# Varying a minibinder against a bacterial 2Fe-2S ferredoxin-type protein

The surface covered by this binder combined a methionine-bearing helix with neighboring loops, forming a hydrophobic patch edged by acidic residues. It belonged to a bacterial 2Fe-2S ferredoxin-type domain-containing protein. All structures and outcomes here were computed by a structure prediction model rather than measured, and real binding may differ.

Target sequence: MGHIVFIEHDGQEHIVNLIAGQTLMQLAVDNDIPGIDADCGGECACGTCHVMLQQKWFSVANKAEADELQMLDMTPERSATSRLSCRVKITDAMDGMAVHLPEFQM

Starting binder, 79 residues: QSLADYLSRRDLEEAEEVFYDALREGKSPFEAMKQASTFLIYKHKDNKRARKYIWNFFYARRGDPYRAMEMVREMARRQ

Backbone model:
């Protein structure tokens, strides 16, 4: 049984069971992780599901497509490892992944 | 509905000030517009519907920052 760790801006950790095949956003919403909102209905059109992955996990995750990258360009807290969590598909290779949350989600 | 339904004249004028201040500091027009958009989003942190309209407005116009900010100016003047 694998785990994923959501880390808030202030360092508070939330450890949840890894569920392969879900998106990272769905896992977060199902576990009431603060700061991730499913409000865009999985279409990923509103930029409300921004997360940052450590470089190791950023390299393991499925690659962001052009439309995700355009949305990230407009995201207030975008970093080099930013992803939209609705576009990150969870795999078993992500066991132990740390997911950092921005201070403010738009 | 429009962006003007959620933003006061003061909000729109401040966003324009943010844009031109960023340009004066040497930021690209895109980055200046993003700073204006970010300013408005944070100013409305307690109003999710307003934030959604702000993001939609600027995201749709991300390819033409000067036109986006010209529309912001026009909306401010009409209020």
């Amino acid at each position: 049984m694998g785990h994923i760790v959501f880390i808030e801006h202030d360092g508070q950790e939330h450890i949840v069971n890894l569920i392969a095949g879900q998106t990272l956003m769905q896992l977060a919403v199902d576990n009431d992780i603060p700061g991730i909102d499913a409000d865009c209905g999985g279409e990923c059109a509103c930029g409300t599901c921004h997360v940052m992955l450590q470089q190791k996990w950023f390299s393991v995750a499925n690659k962001a497509e052009a439309d995700e990258l355009q949305m990230l360009d407009m995201t207030p807290e975008r970093s080099a490892t930013s992803r939209l969590s609705c576009r990150v598909k969870i795999t078993d290779a992500m066991d132990g992944m740390a997911v950092h949350l921005p201070e403010f989600q738009m | 509905q429009s962006l003007a339904d959620y933003l006061s004249r003061r909000d729109l004028e401040e966003a324009e000030e943010v844009f031109y201040d960023a340009l004066r500091e040497g930021k690209s027009p895109f980055e200046a517009m993003k700073q204006a958009s970010t300013f408005l989003i944070y100013k409305h942190k307690d109003n999710k519907r307003a934030r959604k309209y702000i993001w939609n407005f600027f995201y749709a116009r991300r390819g033409d920052p000067y036109r986006a900010m010209e529309m912001v100016r026009e909306m401010a003047r009409r209020q």

The binder met the target mainly through its second and third helices. Each round made one or two replacements in the working design, the best variant so far, and only favorable rounds were carried forward.

## 1. T38->L and K52->R

Binder T38, in helix 2, rested on target P76, while binder K52, in helix 3, had no steady partner. The pair was computed to be favorable and entered the working design. L38 still lay against P76, and R52 formed a salt bridge with target D39. Leucine may suit the nonpolar proline ring and arginine the acidic edge, but their contributions were not separated.

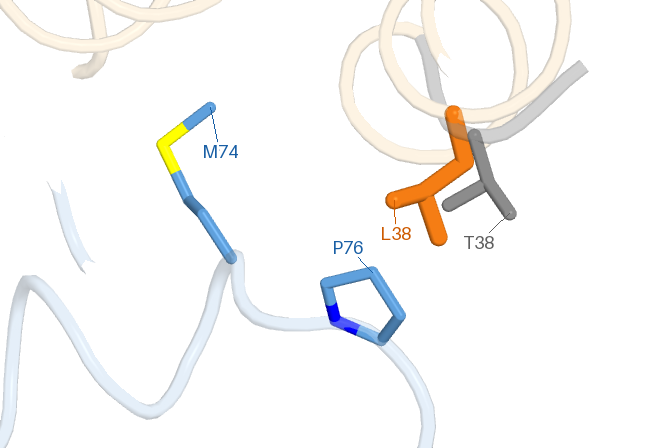
T38->L near target M74 and P76, with the old side chain gray, the new one orange and target residues blue. These views use one predicted model apiece and draw its polar contacts as dashes; the discussion ignores those that don't recur across predictions.

## 2. L38->P

Proline replaced the leucine lying against target P76. This was computed to be strongly unfavorable. The binder could no longer be placed reliably, probably because proline, lacking a backbone amide hydrogen, disrupted helix 2.

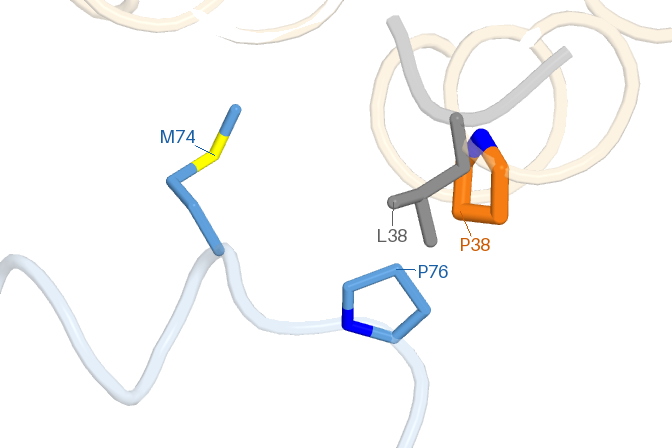
L38->P beside target M74 and P76.

## 3. L38->A and I41->L

In helix 2, L38 touched target P76, and I41 touched target F104 and M106. Together the replacements were computed to be unfavorable. A38 still reached P76, but L41 kept only M106. Binder Y42 also lost P76, and binder R51 lost F104, suggesting a looser fit against both target loops.

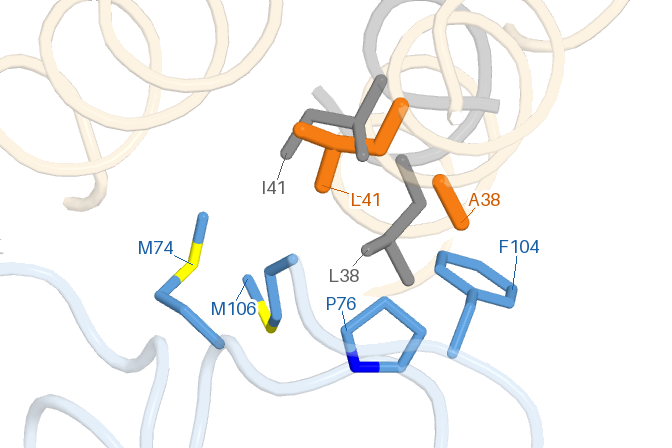
I41->L and L38->A with target M74, P76, F104 and M106.

## 4. L38->D and W55->F

L38 sat on target P76. W55, in helix 3, contacted target C46, M71, M74 and M106 and hydrogen-bonded to the backbone of target A45. The computed effect was neutral, so the working design stood.

D38 stayed against P76, and F55 kept all three methionines while losing A45 and C46. A smaller aromatic ring seemed adequate, although opposing effects of the two replacements could have cancelled.

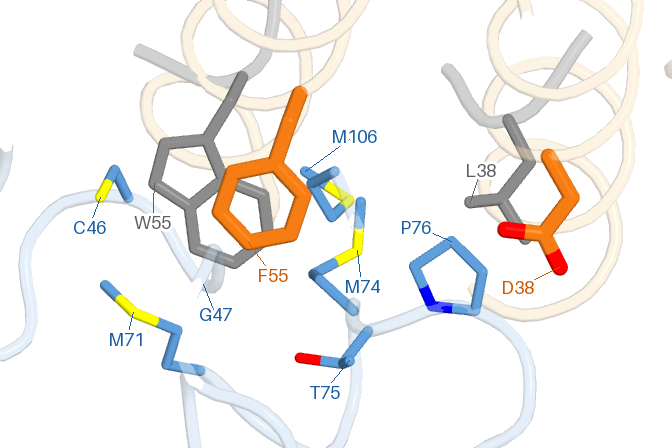
W55->F and L38->D among target C46, M71, M74, P76 and M106.

## 5. K45->F and Y59->V

K45, in a binder loop, leaned on target F104, and Y59, in helix 3, covered target Q70, M71 and M74. This round was computed to be highly unfavorable. F45 retained F104, while V59 kept the methionines but lost Q70. Valine's short reach and weak helix preference may have been responsible, though neither replacement was tested alone.

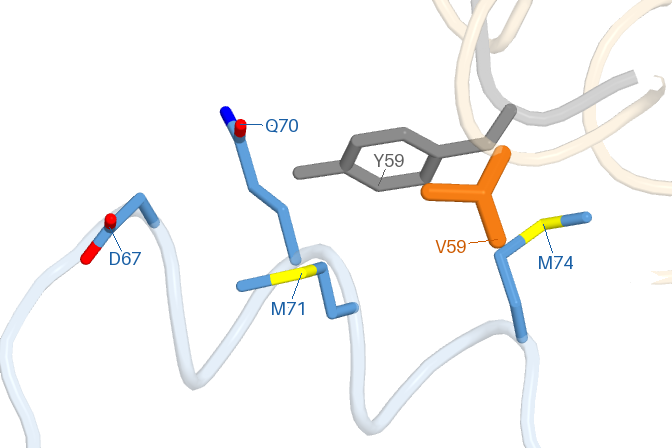
Y59->V facing target D67, Q70, M71 and M74.

## 6. R62->T

Binder loop residue R62 hydrogen-bonded to target Q70. Threonine there was computed to be strongly unfavorable. T62 touched target M74 instead, and was probably too short to bring its polar group to Q70.

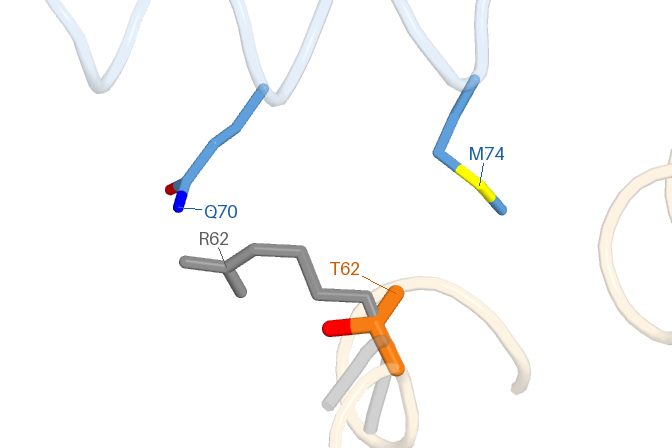
R62->T near target Q70 and M74.

## 7. K45->Y

Tyrosine replaced the loop lysine resting on target F104. The change was computed to make little difference and was not kept. Y45 only grazed F104, so the added ring apparently found no useful aromatic stacking.

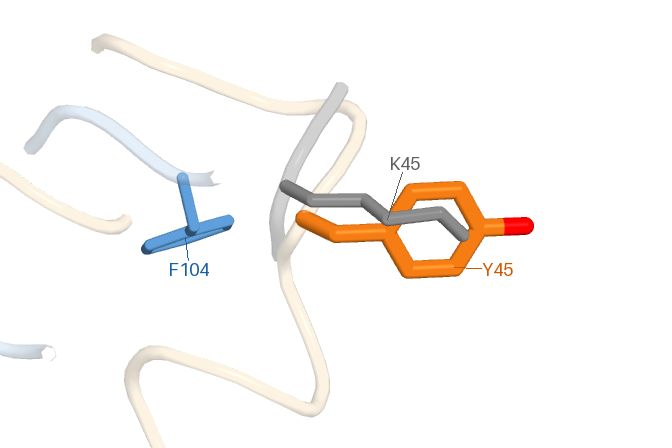
K45->Y beside target F104.

## 8. K45->V

The same lysine, against target F104, became valine. The computed outcome was unfavorable. V45 still touched F104, so the contacts did not explain the result; branching close to the backbone may have suited this loop poorly.

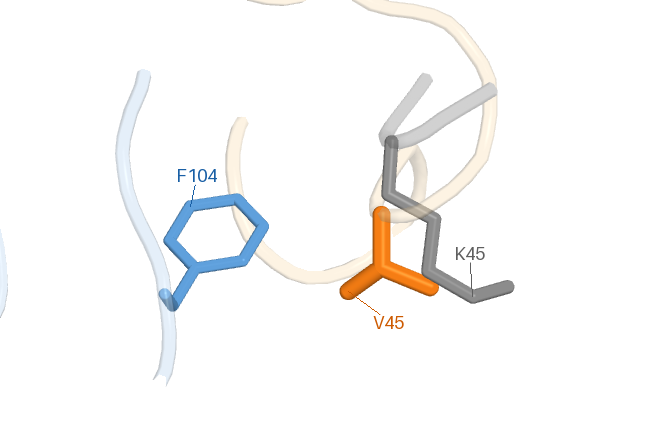
K45->V beside target F104.

## 9. R51->H and R62->G

R51, in helix 3, lay against target F104, and R62 supplied the hydrogen bond to target Q70. Replacing both was computed to be very unfavorable. No dependable binding arrangement emerged. Glycine has no side chain to reach Q70 and, given round 6, that loss might have sufficed, leaving histidine's effect unknown.

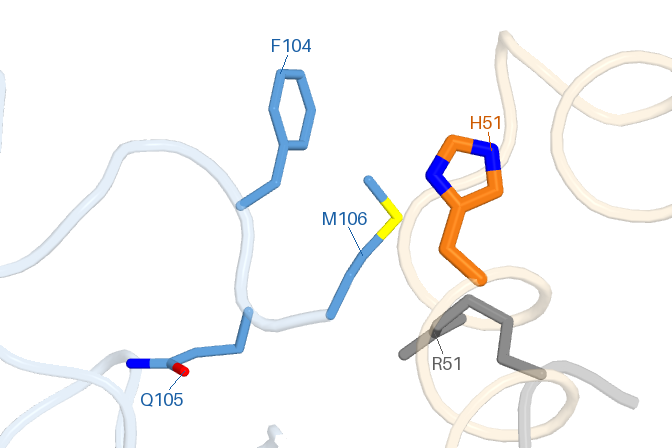
R51->H with target F104, Q105 and M106.

## 10. W55->I

W55 spanned target C46, M71, M74 and M106 and bonded to the target's A45 backbone. Isoleucine in its place was computed to be strongly unfavorable. I55 reached only M71. Hydrophobicity alone seemed insufficient where a broad, flat ring could touch several methionines at once.

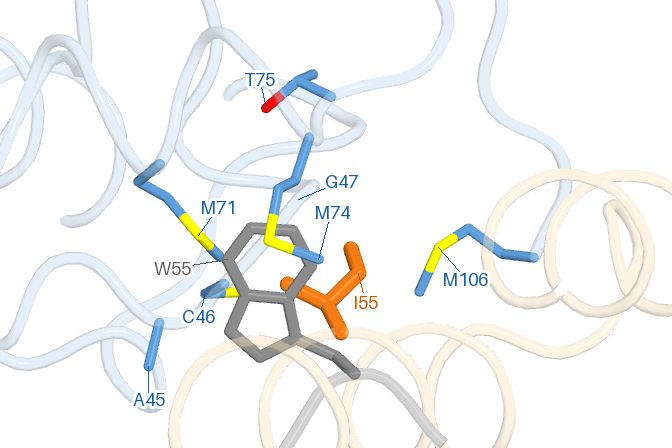
W55->I among target A45, C46, M71, M74 and M106.

## 11. K34->R

K34, in helix 2, hydrogen-bonded to the backbone of target D73 and rested on target M74. The replacement was computed to be unfavorable. R34 bonded to the backbones of target D73 and T75 but left M74. The extra hydrogen bond may not have repaid the lost nonpolar contact.

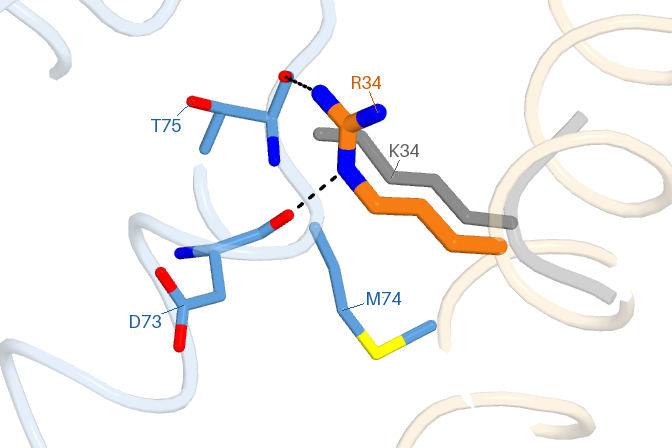
K34->R near target D73, M74 and T75.

## 12. K45->M and R62->Q

Binder K45 touched target F104, and binder R62 bonded to target Q70. The combination was computed to be highly unfavorable. M45 kept F104, although binder R51 lost it, and Q62 merely brushed target Q70 and M74. Glutamine can donate hydrogen bonds but probably lacked the reach; M45 may also have contributed.

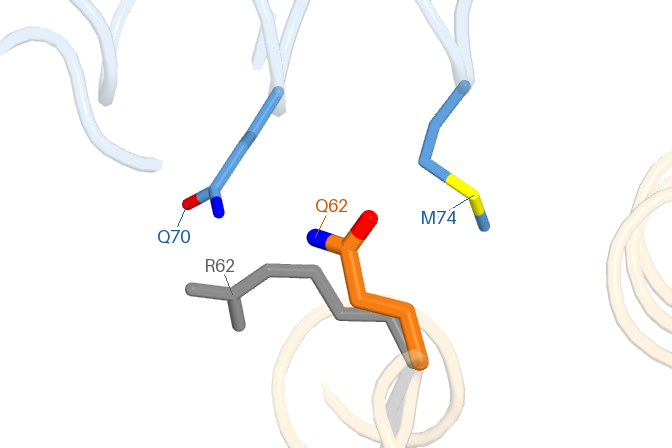
R62->Q near target Q70 and M74.

## 13. R62->H

Histidine replaced the arginine bonded to target Q70. The result was computed to be strongly unfavorable. H62 made only glancing contact with target Q70 and M74, and binder I41 lost target M106. As with threonine, a shorter polar side chain seemed unable to stand in for arginine's long, charged one.

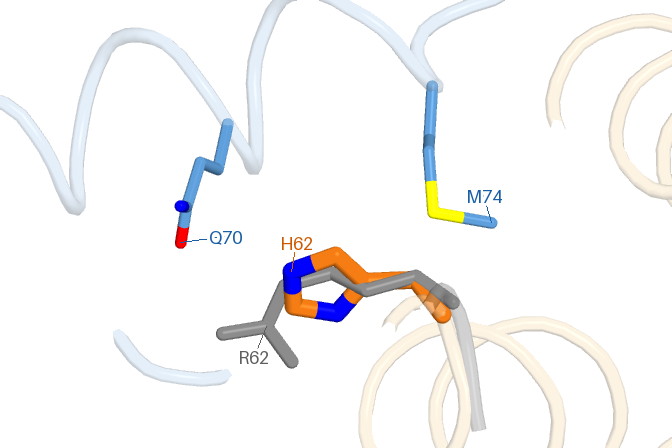
R62->H near target Q70 and M74.

## 14. W55->M and R62->N

W55 contacted the target's methionine patch, C46 and the A45 backbone, while R62 bonded to target Q70. These replacements were computed to be very unfavorable, and the binder's placement became uncertain. Losing either the aromatic ring or the long hydrogen-bond donor could plausibly explain this.

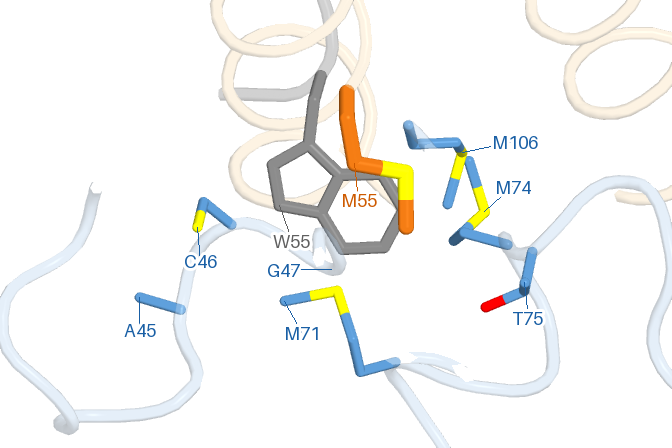
W55->M among target A45, C46, M71, M74 and M106.

## 15. F30->Y

F30, in helix 2, lay against target D73 and M74. Tyrosine was computed to be favorable and joined the working design. Y30 stayed against D73 and gained a hydrogen bond to it, though it no longer steadily touched M74. The added hydroxyl likely gave the aspartate a polar partner that phenylalanine could not offer.

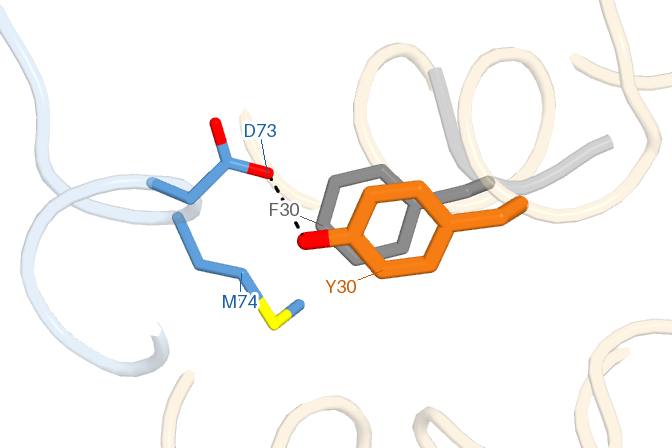
F30->Y beside target D73 and M74.

## 16. I54->T and W55->F

In helix 3, I54 had no lasting target contact, and W55 now touched target A45, C46, M71 and M106. The pair was computed to be favorable, and both were carried forward.

T54 also lacked a steady partner. F55 contacted target M71, M74 and M106, and binder R62 gained M74. The smaller ring may have settled better among the methionines, but it was also part of the neutral pair in round 4, so neither replacement could be credited alone.

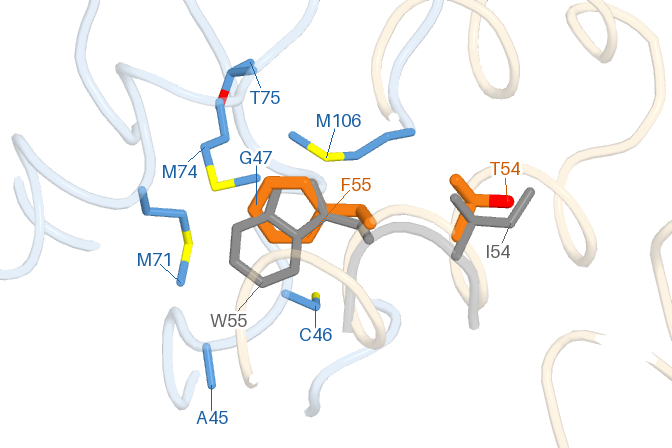
W55->F and I54->T with target A45, C46, M71, M74 and M106.

## 17. Y53->R

Y53, in helix 3, made no consistent contact with the target. Arginine was computed to be neutral and was not adopted. R53 found no steady partner either, suggesting that positive charge alone offered little without an acidic residue in reach.

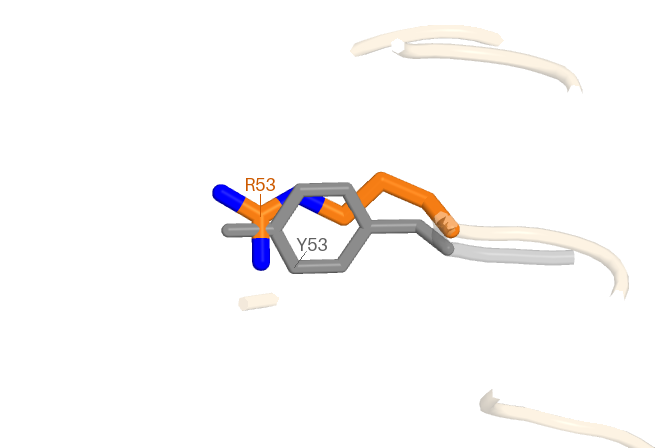
Y53->R, with no target residue close enough to be drawn.

## The best design and what the target wants

The best variant came from round 16 and carried F30->Y, T38->L, K52->R, I54->T and W55->F. Relative to the start, this set was computed to be strongly favorable, and its interface was predicted with confidence.

Final binder: QSLADYLSRRDLEEAEEVFYDALREGKSPYEAMKQASLFLIYKHKDNKRARRYTFNFFYARRGDPYRAMEMVREMARRQ

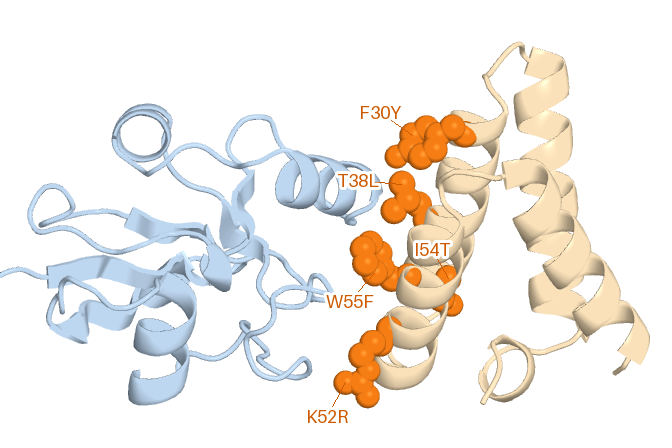
The final complex, with the target pale blue, the binder pale orange and side chains that differ from the start as orange spheres.

The predictions favored aromatic rings over the target's methionines, with binder F55 on M71, M74 and M106 and binder Y59 on Q70, M71 and M74. Nearby, binder L38, I41 and Y42 covered target P76, while binder I41, Y42, K45 and R51 surrounded target F104.

Around this core, they favored side chains long enough to reach polar partners. Binder R62 bonded to target Q70, and every variant lacking it fared far worse. Binder Y30 and K34 engaged target D73 through a hydrogen bond and a salt bridge, respectively. Binder K48 paired with target D37 and D39, and binder R52 with D39.

The predictions argued against binder proline at 38, valine at 45, arginine at 34, nonaromatic residues at 55 and shorter side chains at 62. Valine at 59, and alanine at 38 with leucine at 41, also looked unsuitable, though that evidence came only from paired replacements.